Designing a nanobody against elongation factor 1-beta

Target, elongation factor 1-beta from Candidatus Marsarchaeota: MAKGKVVVVAKIYPKDINTDRNMILQLLSLKLNGIAEIKKVEEEPIAFGLVALKLHMVLPEDTEGGTDVIENAASSIELISNVEITHVYRL

Starting nanobody, numbered sequentially along the chain: QLQLVESGGGLVQAGGSLRLSCTASGSTHAMGWFRQGPGKEREFVAYILVRLGLIYYADSVKGRFTISRDNAKNTLYLQMNSLKSEDTAVYYCAAQSLARPSTEVWGKGTRVTVSS

Predicted complex (target, then binder):
Amino acid sequence: MAKGKVVVVAKIYPKDINTDRNMILQLLSLKLNGIAEIKKVEEEPIAFGLVALKLHMVLPEDTEGGTDVIENAASSIELISNVEITHVYRL
Amino acid sequence: QLQLVESGGGLVQAGGSLRLSCTASGSTHAMGWFRQGPGKEREFVAYILVRLGLIYYADSVKGRFTISRDNAKNTLYLQMNSLKSEDTAVYYCAAQSLARPSTEVWGKGTRVTVSS
């Protein structure tokens, strides 16, 4: 039986250089509870002290709206300035 | 070799405005402004991530300074309004090249003096 899940890799850009990235992760984890599972969290230096979160998330491939559920969750968090979906692939 | 040339510094009265320019000799991943006031450490002012157009400001300048970039000219601008004596500093342009994003390149700086 095929799994029917996808991995979504996203970069989460903080609103400010000094924004608490742990708080971003906590808020996003709450928003995604029951929607997507965060499997891996990395920190990626971007420029001049700005650090983005790189998240690897798993969700059902038949999720209504696809990756929009992740983008919508992130847009509700004032600490986030931008979300960039970099990869989407099936398991 | 990425090179940065700043211009636009000068003497201005408090409450006035000044526009700084920085031209890059090549493609950049990020460009920004930093400053060092008399007897102070160099501090972040503003920068832009070139690909995404994301802009970041220091709290001390939010609402008064505006960073912008002319992509065709590879030129970064800093519009400084409502200037205060605390803004007196040497302003440095800084960039990370697209080819070597971990390497910061700095200009020679341009002096801004705000008088009362």

All structures and outcomes described here are computed, and none has been measured.

What do H29Y and R51N do to the starting nanobody? The variant ranks lower and is set aside. Y29 rests against target I46 but lacks the histidine's hydrogen bond to that residue's backbone, while the short, neutral N51 gives up the salt bridge to target E84. Either loss could account for the drop.

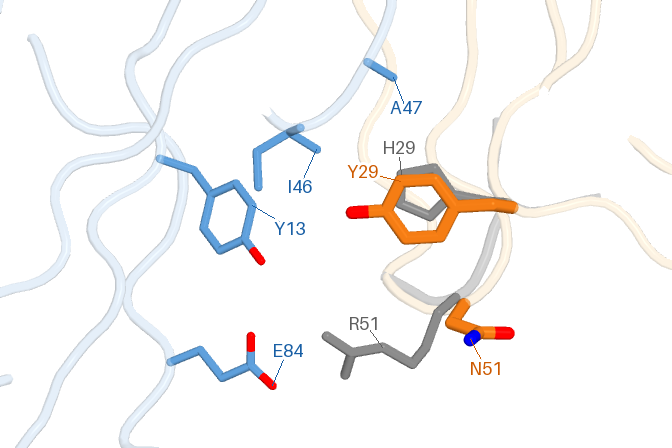
H29Y and R51N near target Y13, I46 and E84, with old side chains in gray, new ones in orange and target residues in blue. Only one of the repeated predictions is pictured each time, with dashes for its possible hydrogen bonds; only those that persist from model to model count as bonds in the text.

How do I55T and Q96R fare? They are disfavored by the calculation. Binder position 55 makes no lasting target contact in either form. Q96 lies against target A47 and F48, whereas R96 keeps only F48, so a long, positive side chain may fit poorly here.

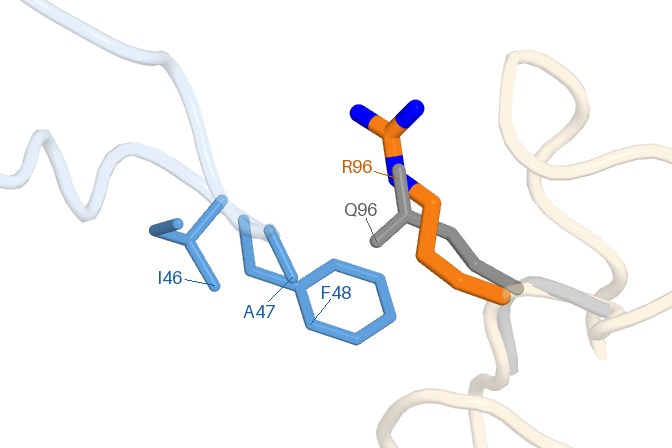
Q96R beside target I46, A47 and F48.

What happens with H29F, A30R and L52N? This is a far poorer predicted binder, with no reliable placement on the target. The original residues bond to the backbone of target I46 and touch target F48 and Y13, respectively. Arginine in place of a small alanine may crowd F48, although this step cannot single it out.

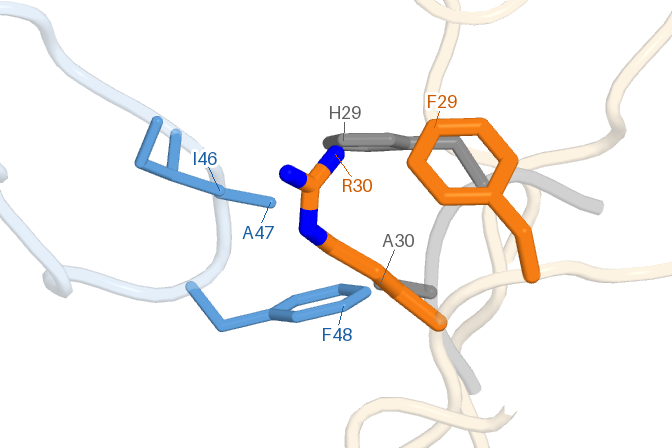
A30R and H29F with target I46, A47 and F48.

What comes of pairing Q96R with E104R? The design ranks much lower, and its binding position cannot be modelled with confidence. Binder Q96 and E104 both flank target F48, and two arginines around the same ring could repel each other.

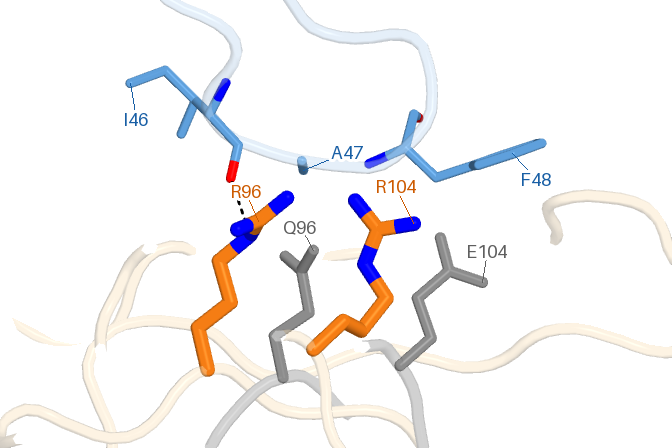
Q96R and E104R near target A47 and F48.

What is the effect of M31F, Y47A and L98A? They are predicted to be advantageous, and this design becomes the current lead. Alanine at binder position 47 still touches target F48 but loses the tyrosine's contact with target I17 and its hydrogen bond to the backbone of target A47. F31 only grazes target F48, and position 98 has no stable contact. Binder L49 gains target L50, while H29 loses its backbone bond and Q96 its contact with target F48. The contacts do not readily explain the gain.

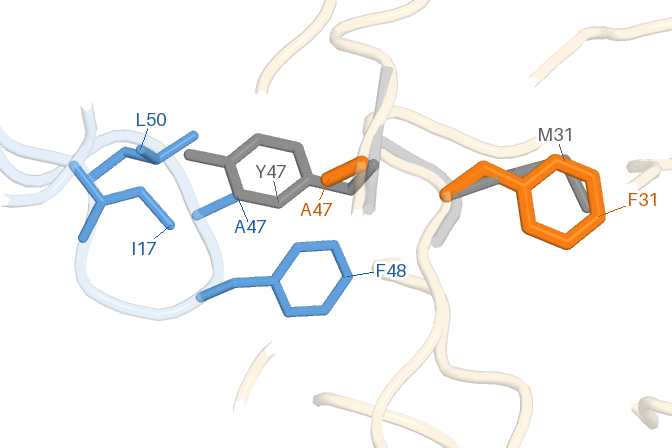
Y47A and M31F with target I17, A47, F48 and L50.

How does the current lead respond to H29Y, L52R and A99L? The variant is strongly disfavored. Contacts at binder positions 29 and 99 hardly change. R52 trades leucine's packing against target Y13 for a hydrogen bond and forms a salt bridge to target E84, close to the positive target K11. Meanwhile binder R51 loses its own bridge to E84, and L49 leaves target L50. The new arginine seems to displace an existing charge pair while sacrificing a nonpolar contact.

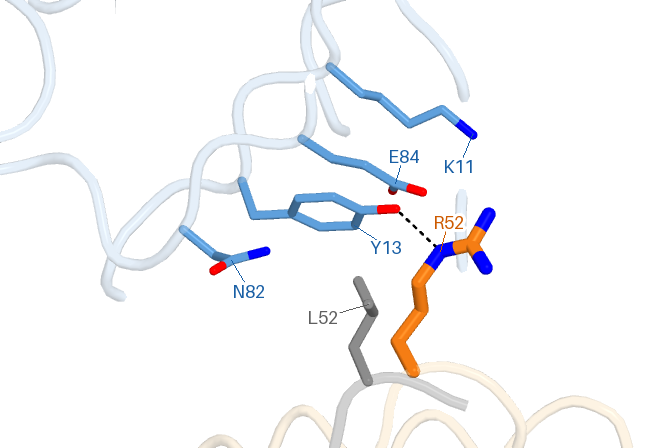
L52R among target K11, Y13, N82 and E84.

What about R51M and A95I? This pair ranks far below the current lead. I95 only brushes target F48, as the alanine does. M51 avoids the like charge of target K11 but loses the salt bridge to target E84, suggesting that the bridge is worth more than the repulsion costs.

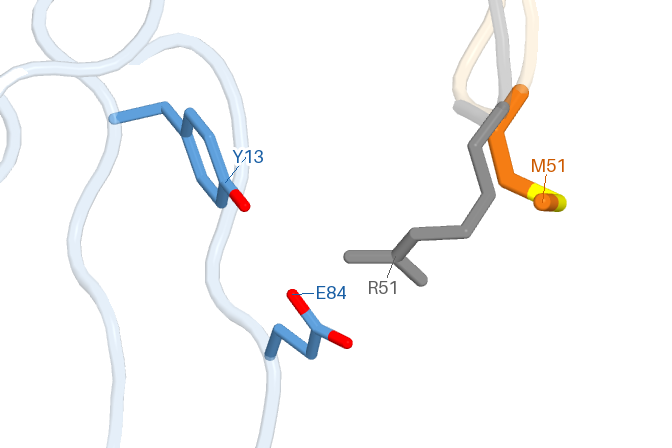
R51M near target Y13 and E84.

Where do L49S, R51G and A94G leave the design? They are predicted to be very damaging, and no dependable bound arrangement emerges. In the current lead, L49 meets target Y13, I46 and L50, R51 pairs with target E84, and A94 touches target F48. Trimming all three probably removes too much nonpolar surface along with the charge pair.

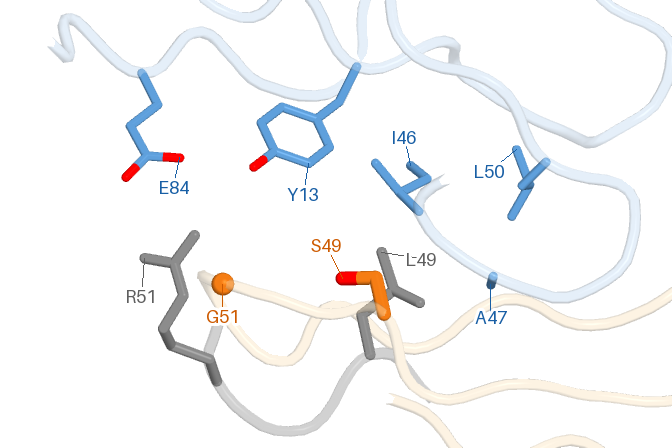
L49S and R51G with target Y13, I46, L50 and E84.

What follows from A47F and L54M? They are predicted to be tolerated, ranking about level, and are not carried forward. Binder F47 reaches target I17 and L50 as well as F48, and M54 keeps leucine's contacts with target Y13 and N82. Binder H29 regains its backbone bond, while L49 loses target L50. Filling more space at position 47 brings no evident net benefit in this pairing.

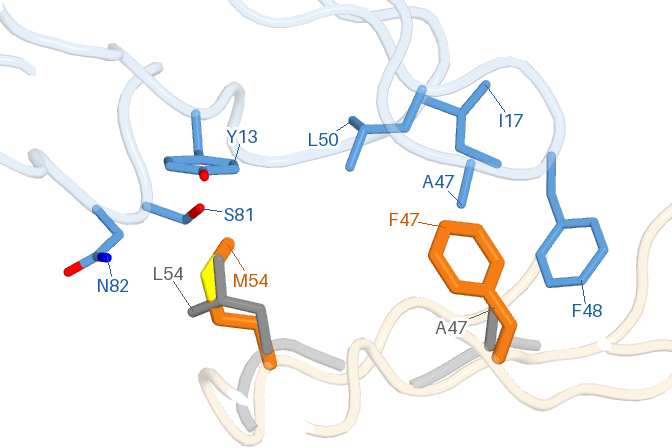
L54M and A47F with target Y13, I17, F48, L50 and N82.

How do Y56V and Q96M compare with the current lead? They give a much poorer predicted binder. Y56 lies along target K15, D16, I17 and L50 and hydrogen bonds to target S81 and the P14 backbone. Valine, with neither ring nor hydroxyl, reaches only D16. That loss is the likelier cause, although binder position 96 also shifts from target A47 to F48.

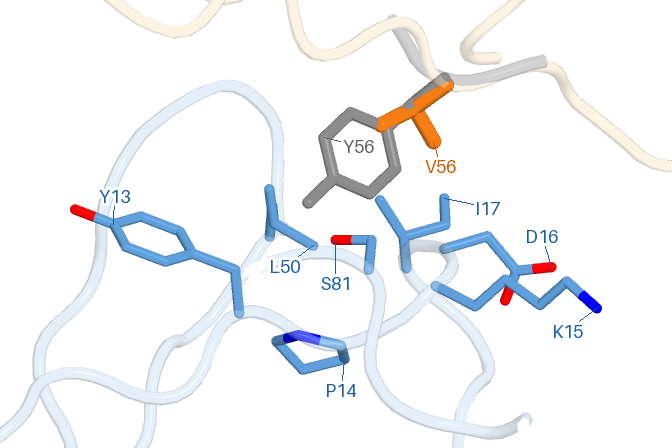
Y56V beside target P14, K15, D16, I17, L50 and S81.

What does the calculation make of Q96E with E104R? It favors them, and both join the current lead. E96 keeps glutamine's contact with target A47, adds one with target F48 and hydrogen bonds to the F48 backbone. R104 touches F48 just as the glutamate does. Given the poor result with two arginines, albeit in an earlier background, opposite charges at these binder positions may steady each other.

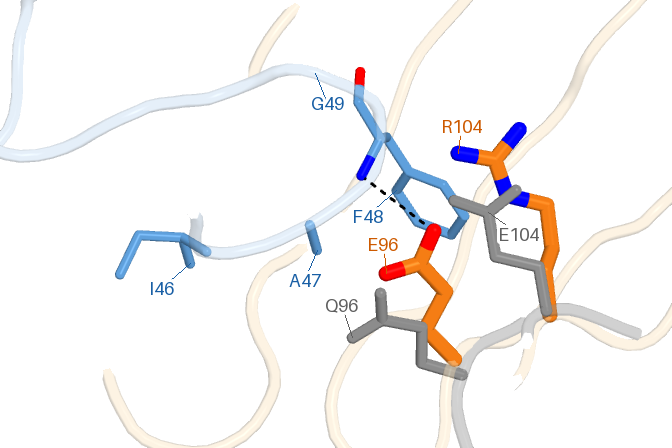
Q96E and E104R with target I46, A47, F48 and G49.

What results from A30F, L52H and L54H? The variant ranks far lower and cannot be placed on the target with any certainty. Phenylalanine may be too large for the space binder A30 occupies beside target F48, and polar histidines may cover target Y13 less well than the leucines.

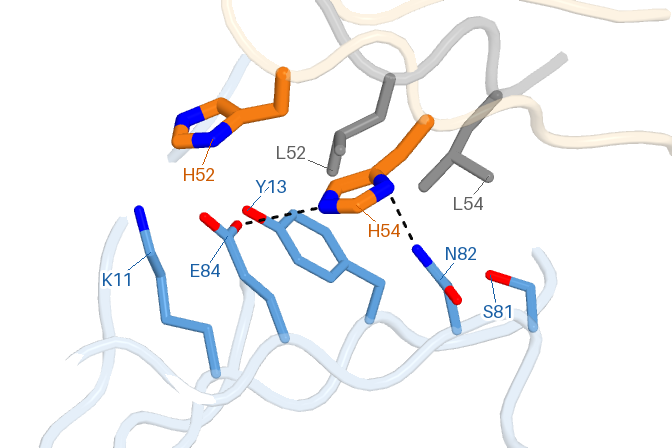
L54H and L52H near target K11, Y13, N82 and E84.

What difference do I55T and R100G make? They yield a better predicted binder, which becomes the current lead. Neither position holds a target contact before or after, but binder A99 now settles against target P45 and I46, and H29 against I46. Glycine's flexibility may let the loop move closer, though the two mutations are not separated here.

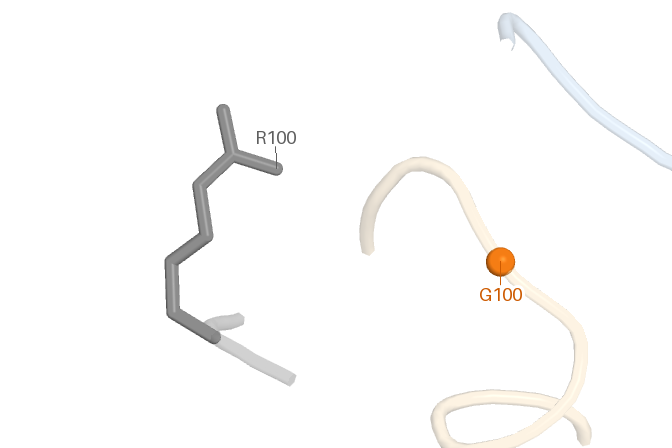
R100G, with the old binder laid onto the new pose and no target residue near enough to draw.

How do A47Y, R51N and A99W perform? Together they are predicted to be highly damaging. Binder Y47 recovers its contact with target I17 and its bond to the backbone of target A47. However, N51 loses target E84, and the bulky W99 loses alanine's contacts with target P45 and I46. Once again, removing R51 accompanies a fall.

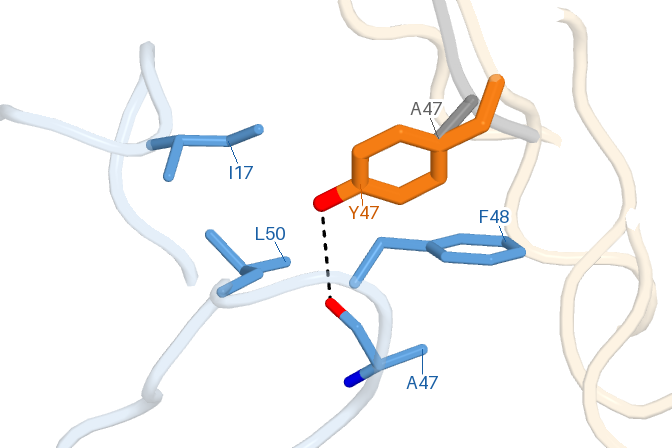
A47Y with target I17, A47, F48 and L50.

What if F31M, A47Y and E96Q restore three starting residues? The calculation strongly disfavors this step. M31, like F31, only skims target F48, and Y47 regains its original contacts. Q96 gives up both the packing and the hydrogen bond with target F48, while binder H29 loses target I46 and A99 loses target P45. A looser fit along this stretch plausibly outweighs anything the tyrosine adds.

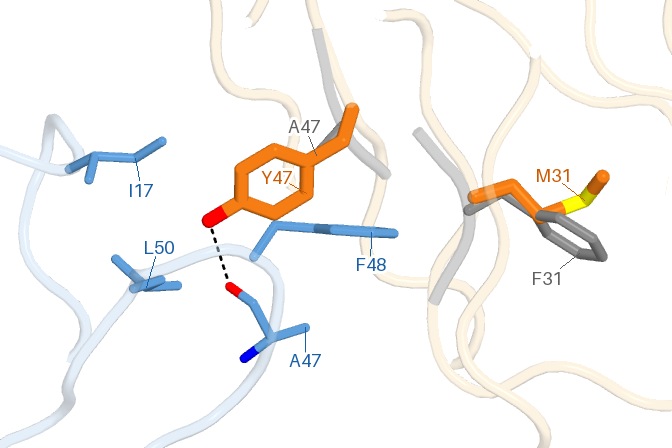
A47Y and F31M beside target I17, A47, F48 and L50.

Where do A94V and E96F rank? They fall below the current lead. V94 maintains contact with target F48, and F96 still touches target A47 and F48, but its ring cannot make glutamate's hydrogen bond. Binder H29 also loses target I46, and A99 loses target P45. New contacts from binder F44 to target F48 and from L49 to target L50 apparently do not compensate.

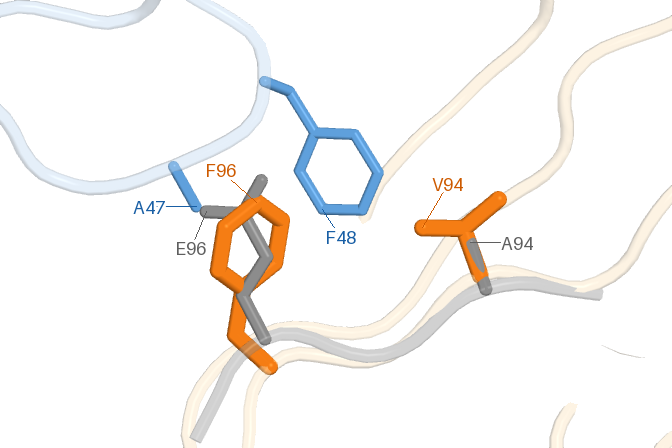
E96F and A94V next to target A47 and F48.

What changes with L52I, A95Y and A98N? The ranking stays about the same, so the current lead is retained. I52 preserves the nonpolar contact with target Y13, Y95 remains at the fringe of target F48, and N98 loses a faint touch on target I46. Binder A30 and A94 come away from target F48, perhaps offset by F44 meeting it and L49 reaching target L50.

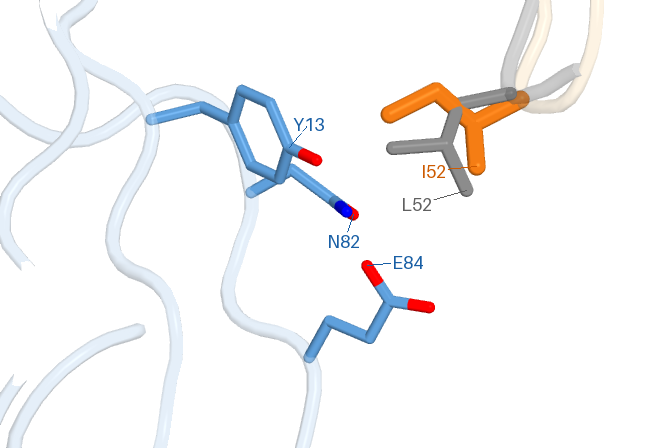
L52I with target Y13, N82 and E84.

How does the design take F31L, G32V and R104K? It ranks much lower. L31 loses a marginal contact with target F48, V32 presses on that ring where glycine hardly reaches it, and K104 touches it as arginine does. Binder A30 and A47 both lose F48, and H29 packs less against target I46, although L49 gains target L50. The added valine may push F48 out of its seat.

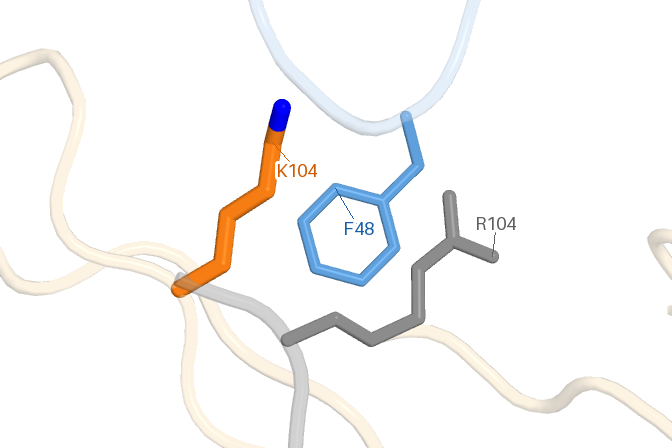
R104K beside target F48.

The best design overall carries M31F, Y47A, I55T, Q96E, L98A, R100G and E104R, and it ranks far above the start, with a confidently predicted interface.

Its sequence is: QLQLVESGGGLVQAGGSLRLSCTASGSTHAFGWFRQGPGKEREFVAAILVRLGLTYYADSVKGRFTISRDNAKNTLYLQMNSLKSEDTAVYYCAAESAAGPSTRVWGKGTRVTVSS

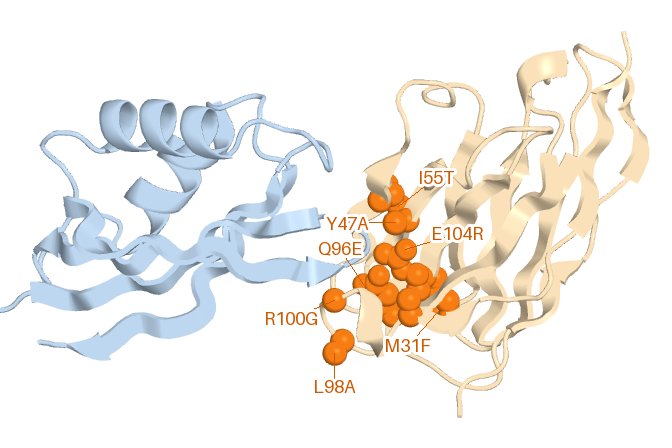
The final complex, with the target in pale blue, the binder in pale orange and side chains that differ from the start as orange spheres.

The predictions favor a binder that surrounds target F48 without crowding it, using alanines at 30, 47 and 94 together with F34, E96 and R104. Binder position 47 also appears to accept phenylalanine, while 96 does best among the variants tried as a glutamate bonded to the target backbone. Alongside, binder H29 holds target I46, and a small A99, followed by glycine, meets target P45 and I46.

Target Y13 is best covered by nonpolar side chains at binder positions 49, 52 and 54, all leucines here, with isoleucine tolerated at 52 and methionine at 54. Binder Y56 supplies a ring and hydrogen bonds to the patch around target P14 to I17 and S81, and R51 supplies a positive charge for target E84. Binder F44 on target I17 and the salt bridge from K62 to target D16 complete the interface, though neither position is varied.

Since the mutations come in groups, the cautions are inferences. The predictions argue against removing binder R51 or Y56, adding bulk at 30, 32 or 99, placing polar residues at 49, 52 or 54, and pairing positive charges at 96 and 104.